Side-chain changes in an antibody Fv directed at a lipid transfer protein of Pyricularia oryzae

The target is the phosphatidylglycerol/phosphatidylinositol transfer protein of Pyricularia oryzae, represented by this sequence: DHKIPGESPLKLCDGDHKDDILKITKVDLSPNPPKAGESLVIKASGDVTQKIEEGAYINLSVKYGLIRLINTKADLCEQIKNVDLECPIDEGKLDIVKSVDLPNEIPPGKYTVFADVYTKDNKKISCLTAEVRFERNSIATPWGDL

The starting binder is an antibody Fv with these variable domains: VH: QVQLQESGPGLVKPSETLSLTCTVSGFSVKLHDLHWVRQAPGKGLEWLGVIKPNGETNYNTPFTSRLTISVDTSKNQFSLKLSSVTAADTAVYYCARLGQNGREHWGQGTLVTVSS VL: EIVLTQSPDFQSVTPKEKVTITCRASQSVSFLLHWYQQKPDQSPKLLIKHADILESGIPSRFSGSGSGTDFTLTINSLEAEDAATYYCQQSKSSIWTFGQGTKLEIK

Structure prediction before any mutation:
């Protein structure tokens, strides 16, 4: 249990993080916790201790309760284009912000996210986990209220 | 190296259409949010609108009936058309690439005067 | 539709002093508030993005803080080159807005 500084449910995974290439220093979510049907702004900062090259990958797992919804491997360098970054990621300070509109149709309940990130040579970049609860969407209020 | 340069007539008659082109180098216009911002002499900055990679546009409320932003991918350019102009539309017009996490890039601006 | 109100509109300041400029949003913009500097006859220059992230190449005497509706730009030890007009700008809404500007002059 390694809480990441900031207003978020993110934690570092169990284990030793001494040699992580990405040292995440802060993550803030707005709102925290995230809410279905609302815009979510994610602000993250960290320090990159050595250059991250093409070929880096993410093992992503998402569970709903005990049911695994997602278990996949993704190309890190393709995914970071979504936040206006590209590989190689140079050593030094890294700050990102991403705004997403969450759909109304996220089943309410507890979600567990696990992201394990590696270089092409299988060196640890970072490992993150979070528990996120989505509550019943207020947009689904009975029509009679209007 | 990313560069943006505004071009177009510096003088436009009232009731006509103001038309400007932003010529871009160092990136593709179809991959980024592209903005127009203006500044009347002695006044503050006023955001006009954006065109997104998917072709979606958002215009500032006072301009929704008069403003068109479009992209010409073959020329790597994007443009602004503002119809039915008045003296109140006299301003320096800037084109810009404004991203969430990328470095922002602005053109130098071009003055457009609306006068008879 | 989000109105940004800066304070003060104008400030005359002595070199080496700390300068604070505020920006209040009419509704929450989360961290999506940015600060620009503009000198006469120049394009706006981004100083601070997302409330408190210093843009590359900007001197460390500039800093930003805040979230939601209340934001502050601070210049710690003003230099003569900092005489300019400063704008806050929000990108939370699909319609972006700027504050009215704060002009700083050097005494």

Binder residues are marked HC (heavy chain) or LC (light chain), and numbering runs sequentially along each chain, following no antibody convention. The structures and all effects on binding come from a prediction model, so they are plausible estimates and not measurements.

The site comprises the target's strand residues V41, K43 and D95 to S99, together with V83 in a helix and the loop from D84 to E86. In the starting design, CDR-H3 makes largely polar contacts. The backbones of HC Q100 and N101 hydrogen-bond to target D84, while the HC N101 side chain bonds to the backbone of target V83 and V97 and rests against these residues and I96. In CDR-L1, LC S30, F31 and L32 gather around target V41. In CDR-L2, LC H50 lies against target V97, LC D52 forms a salt bridge with target K43, and LC I53 contacts target K43 and D95. Each step alters the template, meaning the best design so far, and is judged against it.

1. Changing S to T at LC position 30 is predicted to weaken affinity for the target. The serine hydrogen-bonds to target S30 and lies against V41. Threonine keeps the hydroxyl but adds a methyl group near the backbone, which may disturb that geometry. The variant has no reliable pose with which to check this, and the template keeps its serine.

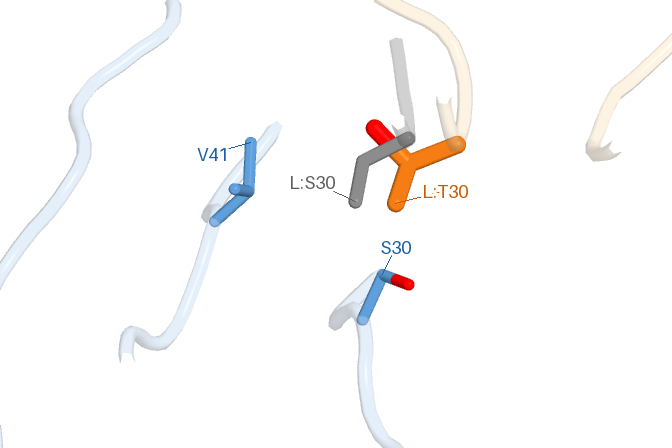
The change from S to T at LC 30, with the old side chain in gray, the new one in orange, and target S30 and V41 in blue. Dashes in these pictures mark polar contacts in a single prediction; only those that persist from model to model count as bonds in the text.

2. Against the target, Q to W at HC position 100, N to L at HC position 101 and I to K at LC position 53 make for a far worse predicted binder. The model cannot place it with confidence. Leucine cannot reproduce the asparagine's side-chain hydrogen bonds, tryptophan adds much bulk, and lysine brings a positive charge to a position that faces target K43. Any of these could contribute, and none is kept.

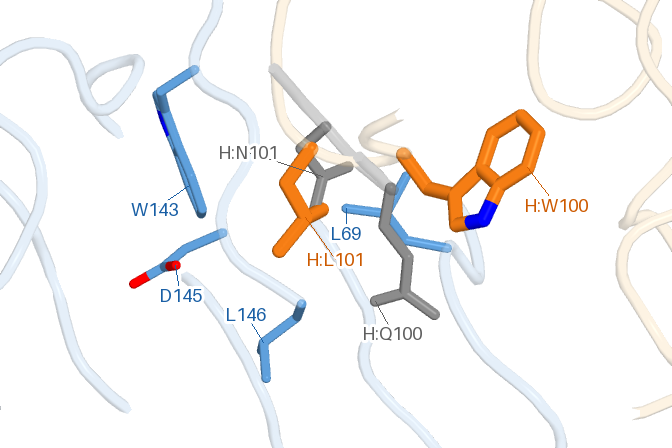
The changes from N to L at HC 101 and Q to W at HC 100, with the old binder overlaid on the new pose and target L69, W143, D145 and L146 drawn.

3. With Q to L at HC position 100, N to Y at HC position 101 and F to K at LC position 31, the modelled grip on the target loosens greatly. In the template, LC F31 spreads over target D28, S30, V41 and K43, and HC N101 reaches the target backbone. Disturbing both areas at once may explain why no dependable pose emerges. The template stands.

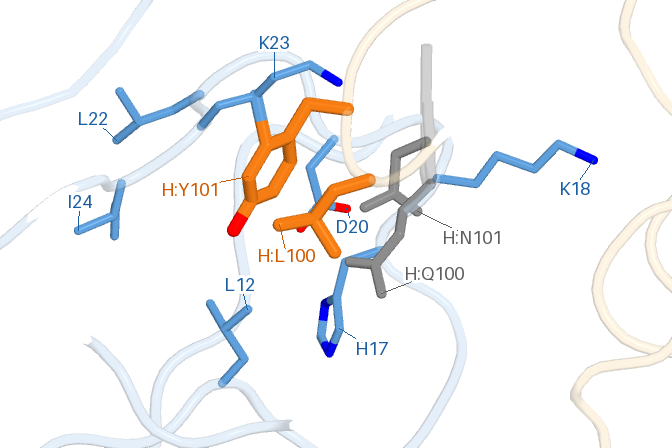
The changes from N to Y at HC 101 and Q to L at HC 100, with the old binder overlaid on the new pose and target residues including H17, K18, D20 and L22 drawn.

4. With S to L at LC position 30, affinity is estimated to be far lower than that of the template. Leucine lacks the hydroxyl that bonds to target S30, and it may be hard to accommodate beside LC F31. The pose is too uncertain to separate these explanations, and the change is dropped.

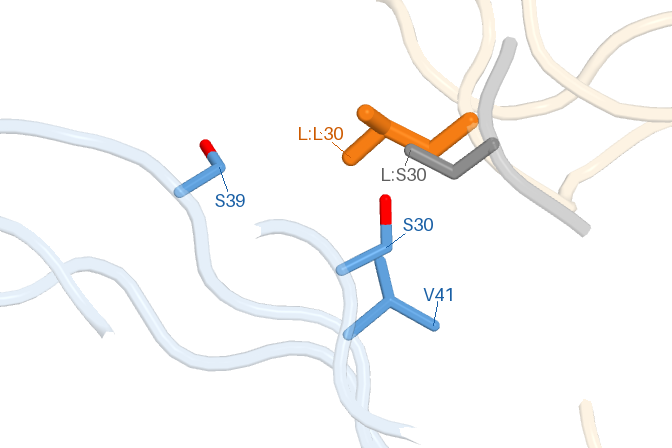
The change from S to L at LC 30, with target S30, S39 and V41.

5. In the variant with G to N at HC position 99, N to L at HC position 101 and S to R at LC position 30, the predicted hold on the target is about unchanged. The pose, however, shifts. HC L101 rests on target V97 and K98 without the former hydrogen bonds, HC Q100 releases target D84, and HC N99 makes no lasting contact. Meanwhile LC R30 forms a salt bridge with target E7 and bonds to the backbone of L29, and HC R103 pairs with target D84. These gains plausibly offset the losses, but the template remains.

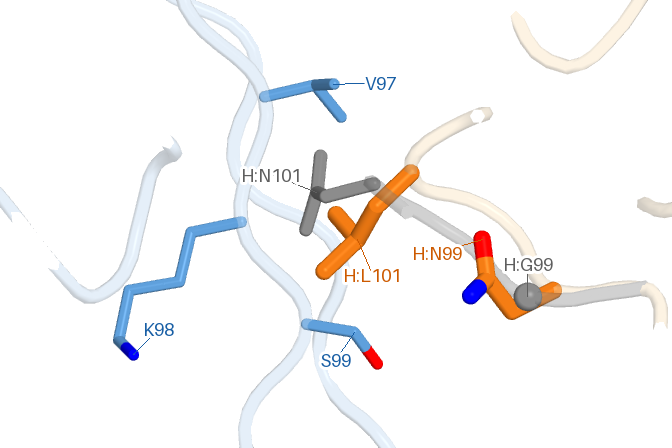
The changes from N to L at HC 101 and G to N at HC 99, with the old binder overlaid on the new pose and target V97, K98 and S99 drawn.

6. Changing I to Y at LC position 53 leaves predicted affinity roughly as it is. Tyrosine keeps the contact with target D95 but not with K43. LC H50 trades its backbone hydrogen bond to target K43 for packing there and a bond to D95. LC L32 also reaches target V97, while HC Q100 loses its bond to target D84. The exchange appears even, and isoleucine is retained.

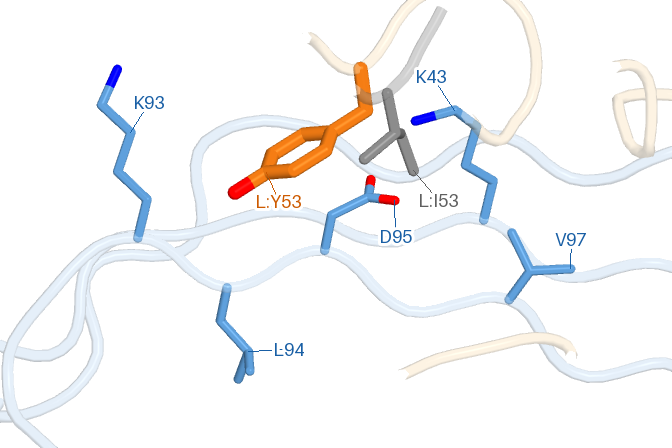
The change from I to Y at LC 53, with target K43, K93, L94, D95 and V97.

7. Changing L to F at LC position 32 is expected to make a far worse binder against this target. The leucine sits against target V41, whereas the variant yields no trustworthy pose. A rigid ring next to LC F31 may crowd the loop in this template, which stays as it is.

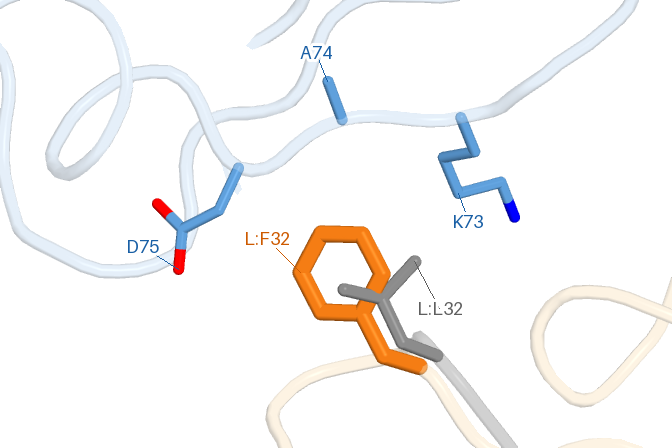
The change from L to F at LC 32, with the old binder overlaid on the new pose and target K73, A74 and D75 drawn.

8. With F to I at LC position 31, the computed grip tightens. Isoleucine keeps target V41 and K43, gives up the polar D28 and S30, and gains V97. A compact, branched side chain seems to suit these valines better than the ring does, even though hydrogen bonds are lost from LC S30 to target S30 and from the LC H50 backbone to target K43. This variant becomes the template.

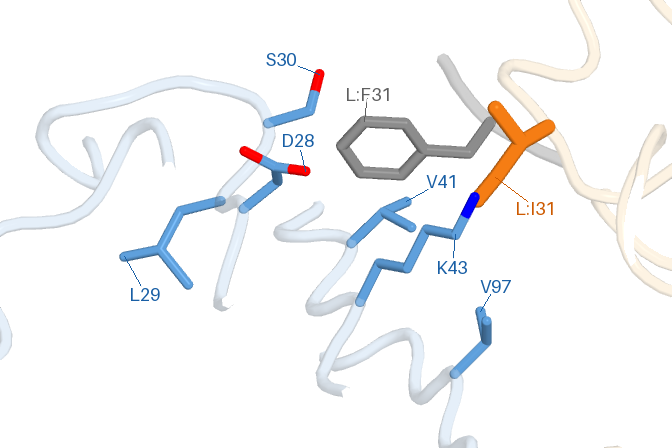
The change from F to I at LC 31, with target D28, L29, S30, V41, K43 and V97.

9. With R to H at HC position 97, G to K at HC position 99 and N to V at HC position 101, affinity is estimated to fall far below the template's. In the template, HC R97 has no stable target contact and HC G99 only grazes target D84. Loss of the asparagine's hydrogen bonds is therefore a natural suspect, although the other changes could reshape CDR-H3. No reliable pose settles the matter, and the changes are discarded.

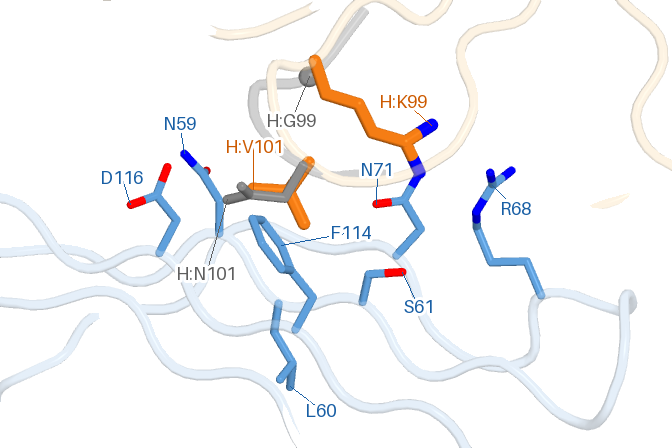
The changes from N to V at HC 101 and G to K at HC 99, with the old binder overlaid on the new pose and target residues including S61, R68, N71 and F114 drawn.

10. In the variant with G to S at HC position 102, S to I at LC position 30 and L to F at LC position 32, the predicted hold is stronger. Where glycine only brushes target D84, HC S102 hydrogen-bonds to it through backbone and hydroxyl. LC I30 settles against target V41, which the serine now scarcely reaches, and LC F32 extends from target V41 to V97. HC Q100 gains a bond to the backbone of target V97, while HC N101 loses its packing against target V83. No change can be credited alone, and all three enter the template. The contrast with step 7 suggests that LC F32 depends on its neighbours, perhaps needing the room left by LC I31.

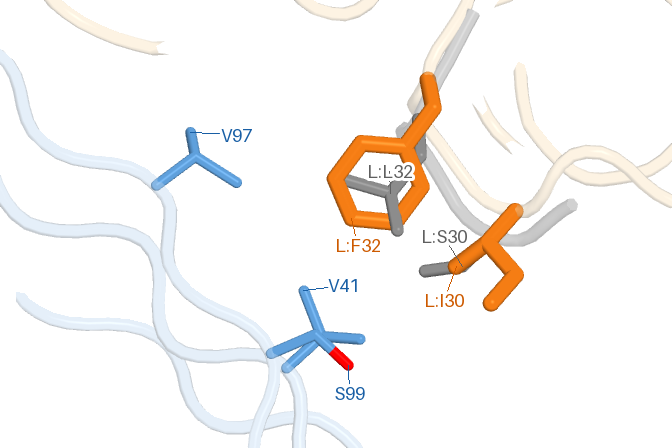
The changes from L to F at LC 32 and S to I at LC 30, with target V41, V97 and S99.

11. Changing Q to L at HC position 100 weakens predicted affinity. Leucine has no amide to bond to the backbone of target V97, and it only skims D84. HC N101 and S102 also lose their bonds to target D84, which suggests that the glutamine helps to position the whole loop. New contacts with target E86, from HC H32 and a salt bridge from HC R97, apparently do not compensate. Glutamine stays.

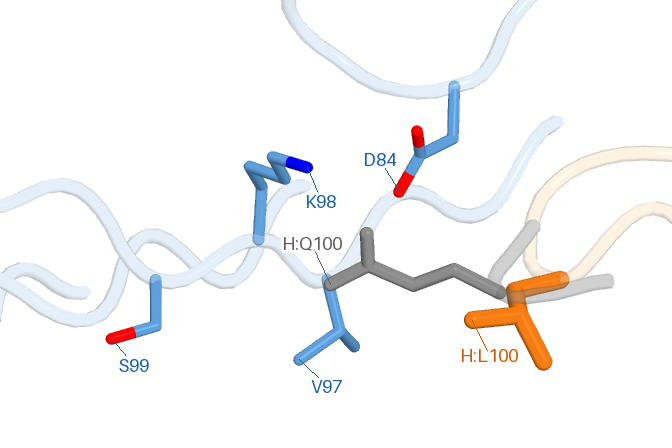
The change from Q to L at HC 100, with target D84, V97, K98 and S99.

12. Against the target, H to F at LC position 50 makes for a worse binder in the model. Either ring lies on target V97, and the differences appear in CDR-H3. HC N101 gains packing against target V83 and L85, but HC Q100 loses its bond to target V97 and HC S102 its backbone bond to target D84. The smaller, polar histidine may support that network indirectly, and it is kept.

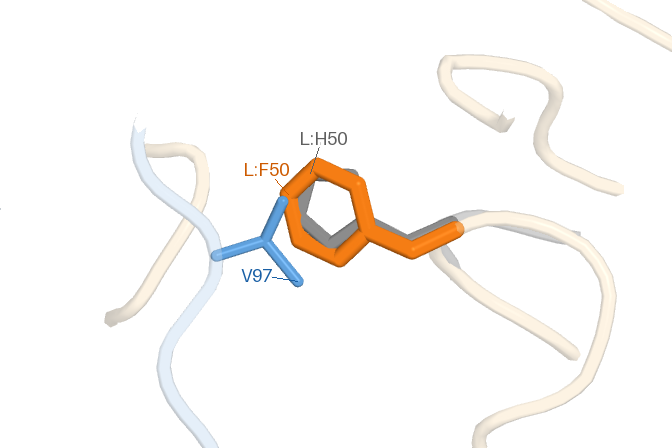
The change from H to F at LC 50, with target V97.

13. With E to S at HC position 104, affinity is estimated to be higher than that of the template. Neither residue makes a steady contact with the target, so the contacts do not explain the gain. Removing a negative charge from a loop that engages target D84 is one conceivable cause. The serine is carried forward.

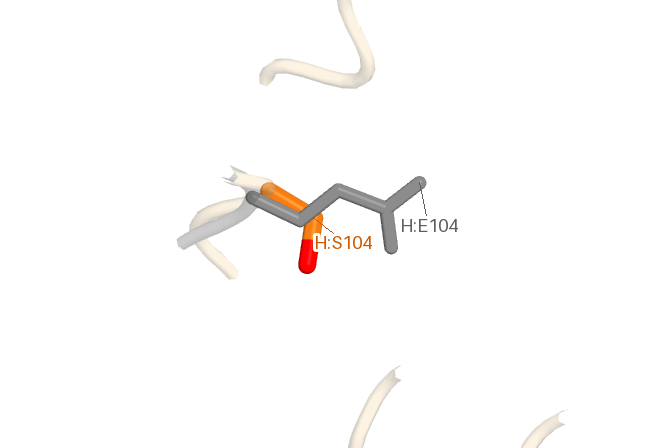
The change from E to S at HC 104, with no target residue near enough to be drawn.

14. In the variant with Q to L at HC position 100, R to K at HC position 103 and I to V at LC position 31, the modelled hold is weaker. HC L100 lies against target D84 without the glutamine's hydrogen bonds, and HC S102 loses its bonds to that aspartate, as in step 11. HC N101 rearranges to bond with the backbone of target D84. The shorter LC V31 loses target V41 and hardly reaches V97, while neither residue at HC 103 has a stable contact. Both the polar and the hydrophobic losses may matter, and the template is retained.

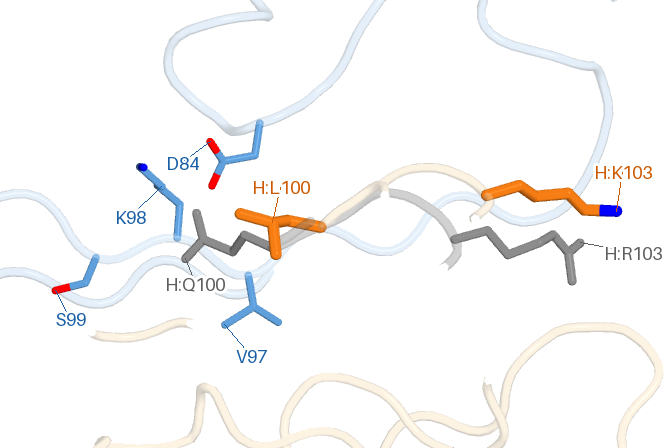
The changes from Q to L at HC 100 and R to K at HC 103, with target D84, V97, K98 and S99.

15. Changing H to F at HC position 32, N to V at HC position 101 and F to W at LC position 32 is predicted to weaken affinity greatly. No convincing pose remains. In the template, HC H32 only lightly meets target D84 and E86. Likelier causes are valine's inability to make the asparagine's side-chain bonds and tryptophan's bulk over target V41 and V97, though the effects cannot be separated. None of the changes is adopted.

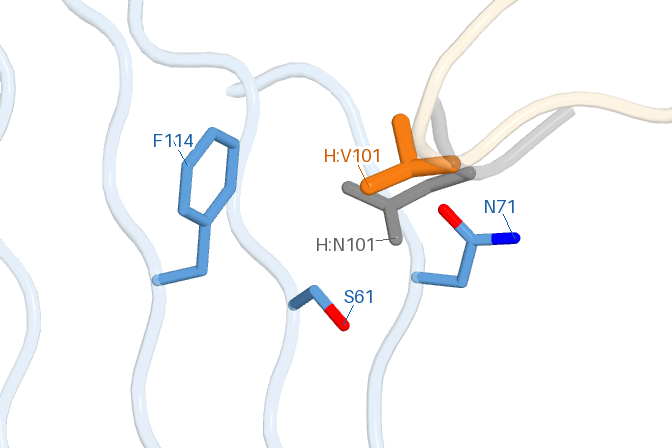
The change from N to V at HC 101, with the old binder overlaid on the new pose and target S61, N71 and F114 drawn.

The best design overall is the template established in step 13: VH: QVQLQESGPGLVKPSETLSLTCTVSGFSVKLHDLHWVRQAPGKGLEWLGVIKPNGETNYNTPFTSRLTISVDTSKNQFSLKLSSVTAADTAVYYCARLGQNSRSHWGQGTLVTVSS VL: EIVLTQSPDFQSVTPKEKVTITCRASQSVIIFLHWYQQKPDQSPKLLIKHADILESGIPSRFSGSGSGTDFTLTINSLEAEDAATYYCQQSKSSIWTFGQGTKLEIK

It carries G to S at HC 102, E to S at HC 104, S to I at LC 30, F to I at LC 31 and L to F at LC 32. It is predicted to bind far better than the starting design, and its interface is modelled with confidence.

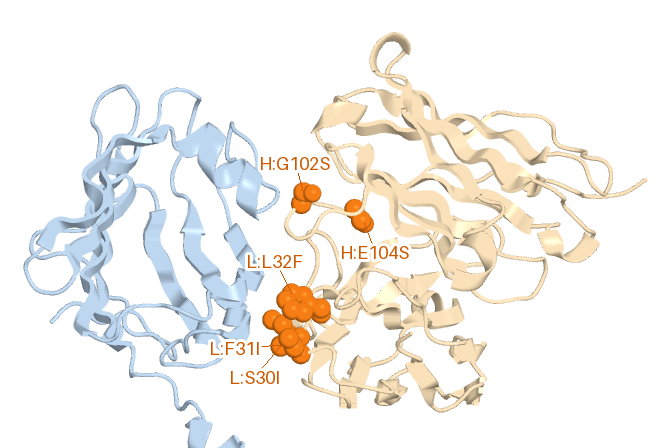
The whole final complex, with the target in pale blue, the binder in pale orange and the side chains that differ from the start as orange spheres.

The predictions favor a polar CDR-H3 facing target D84 and the backbone of V83 and V97. Glutamine at HC 100, asparagine at HC 101 and serine at HC 102 supply these hydrogen bonds, and serine is preferred to glutamate at HC 104. Over target V41 and V97, they favor a fitted hydrophobic set of isoleucines at LC 30 and 31 with phenylalanine at LC 32. Histidine at LC 50 also covers target V97. Aspartate at LC 52, never varied, pairs with target K43, while LC 53 accepts isoleucine or, in the starting design, tyrosine against target D95.

The predictions disfavor leucine at HC 100, phenylalanine at LC 50 and, while LC 31 is still phenylalanine, threonine or leucine at LC 30 or phenylalanine at LC 32. Replacing HC N101 also looks risky, although it is never changed alone: every such variant is predicted to bind far worse, except one that shifts its pose and gains salt bridges.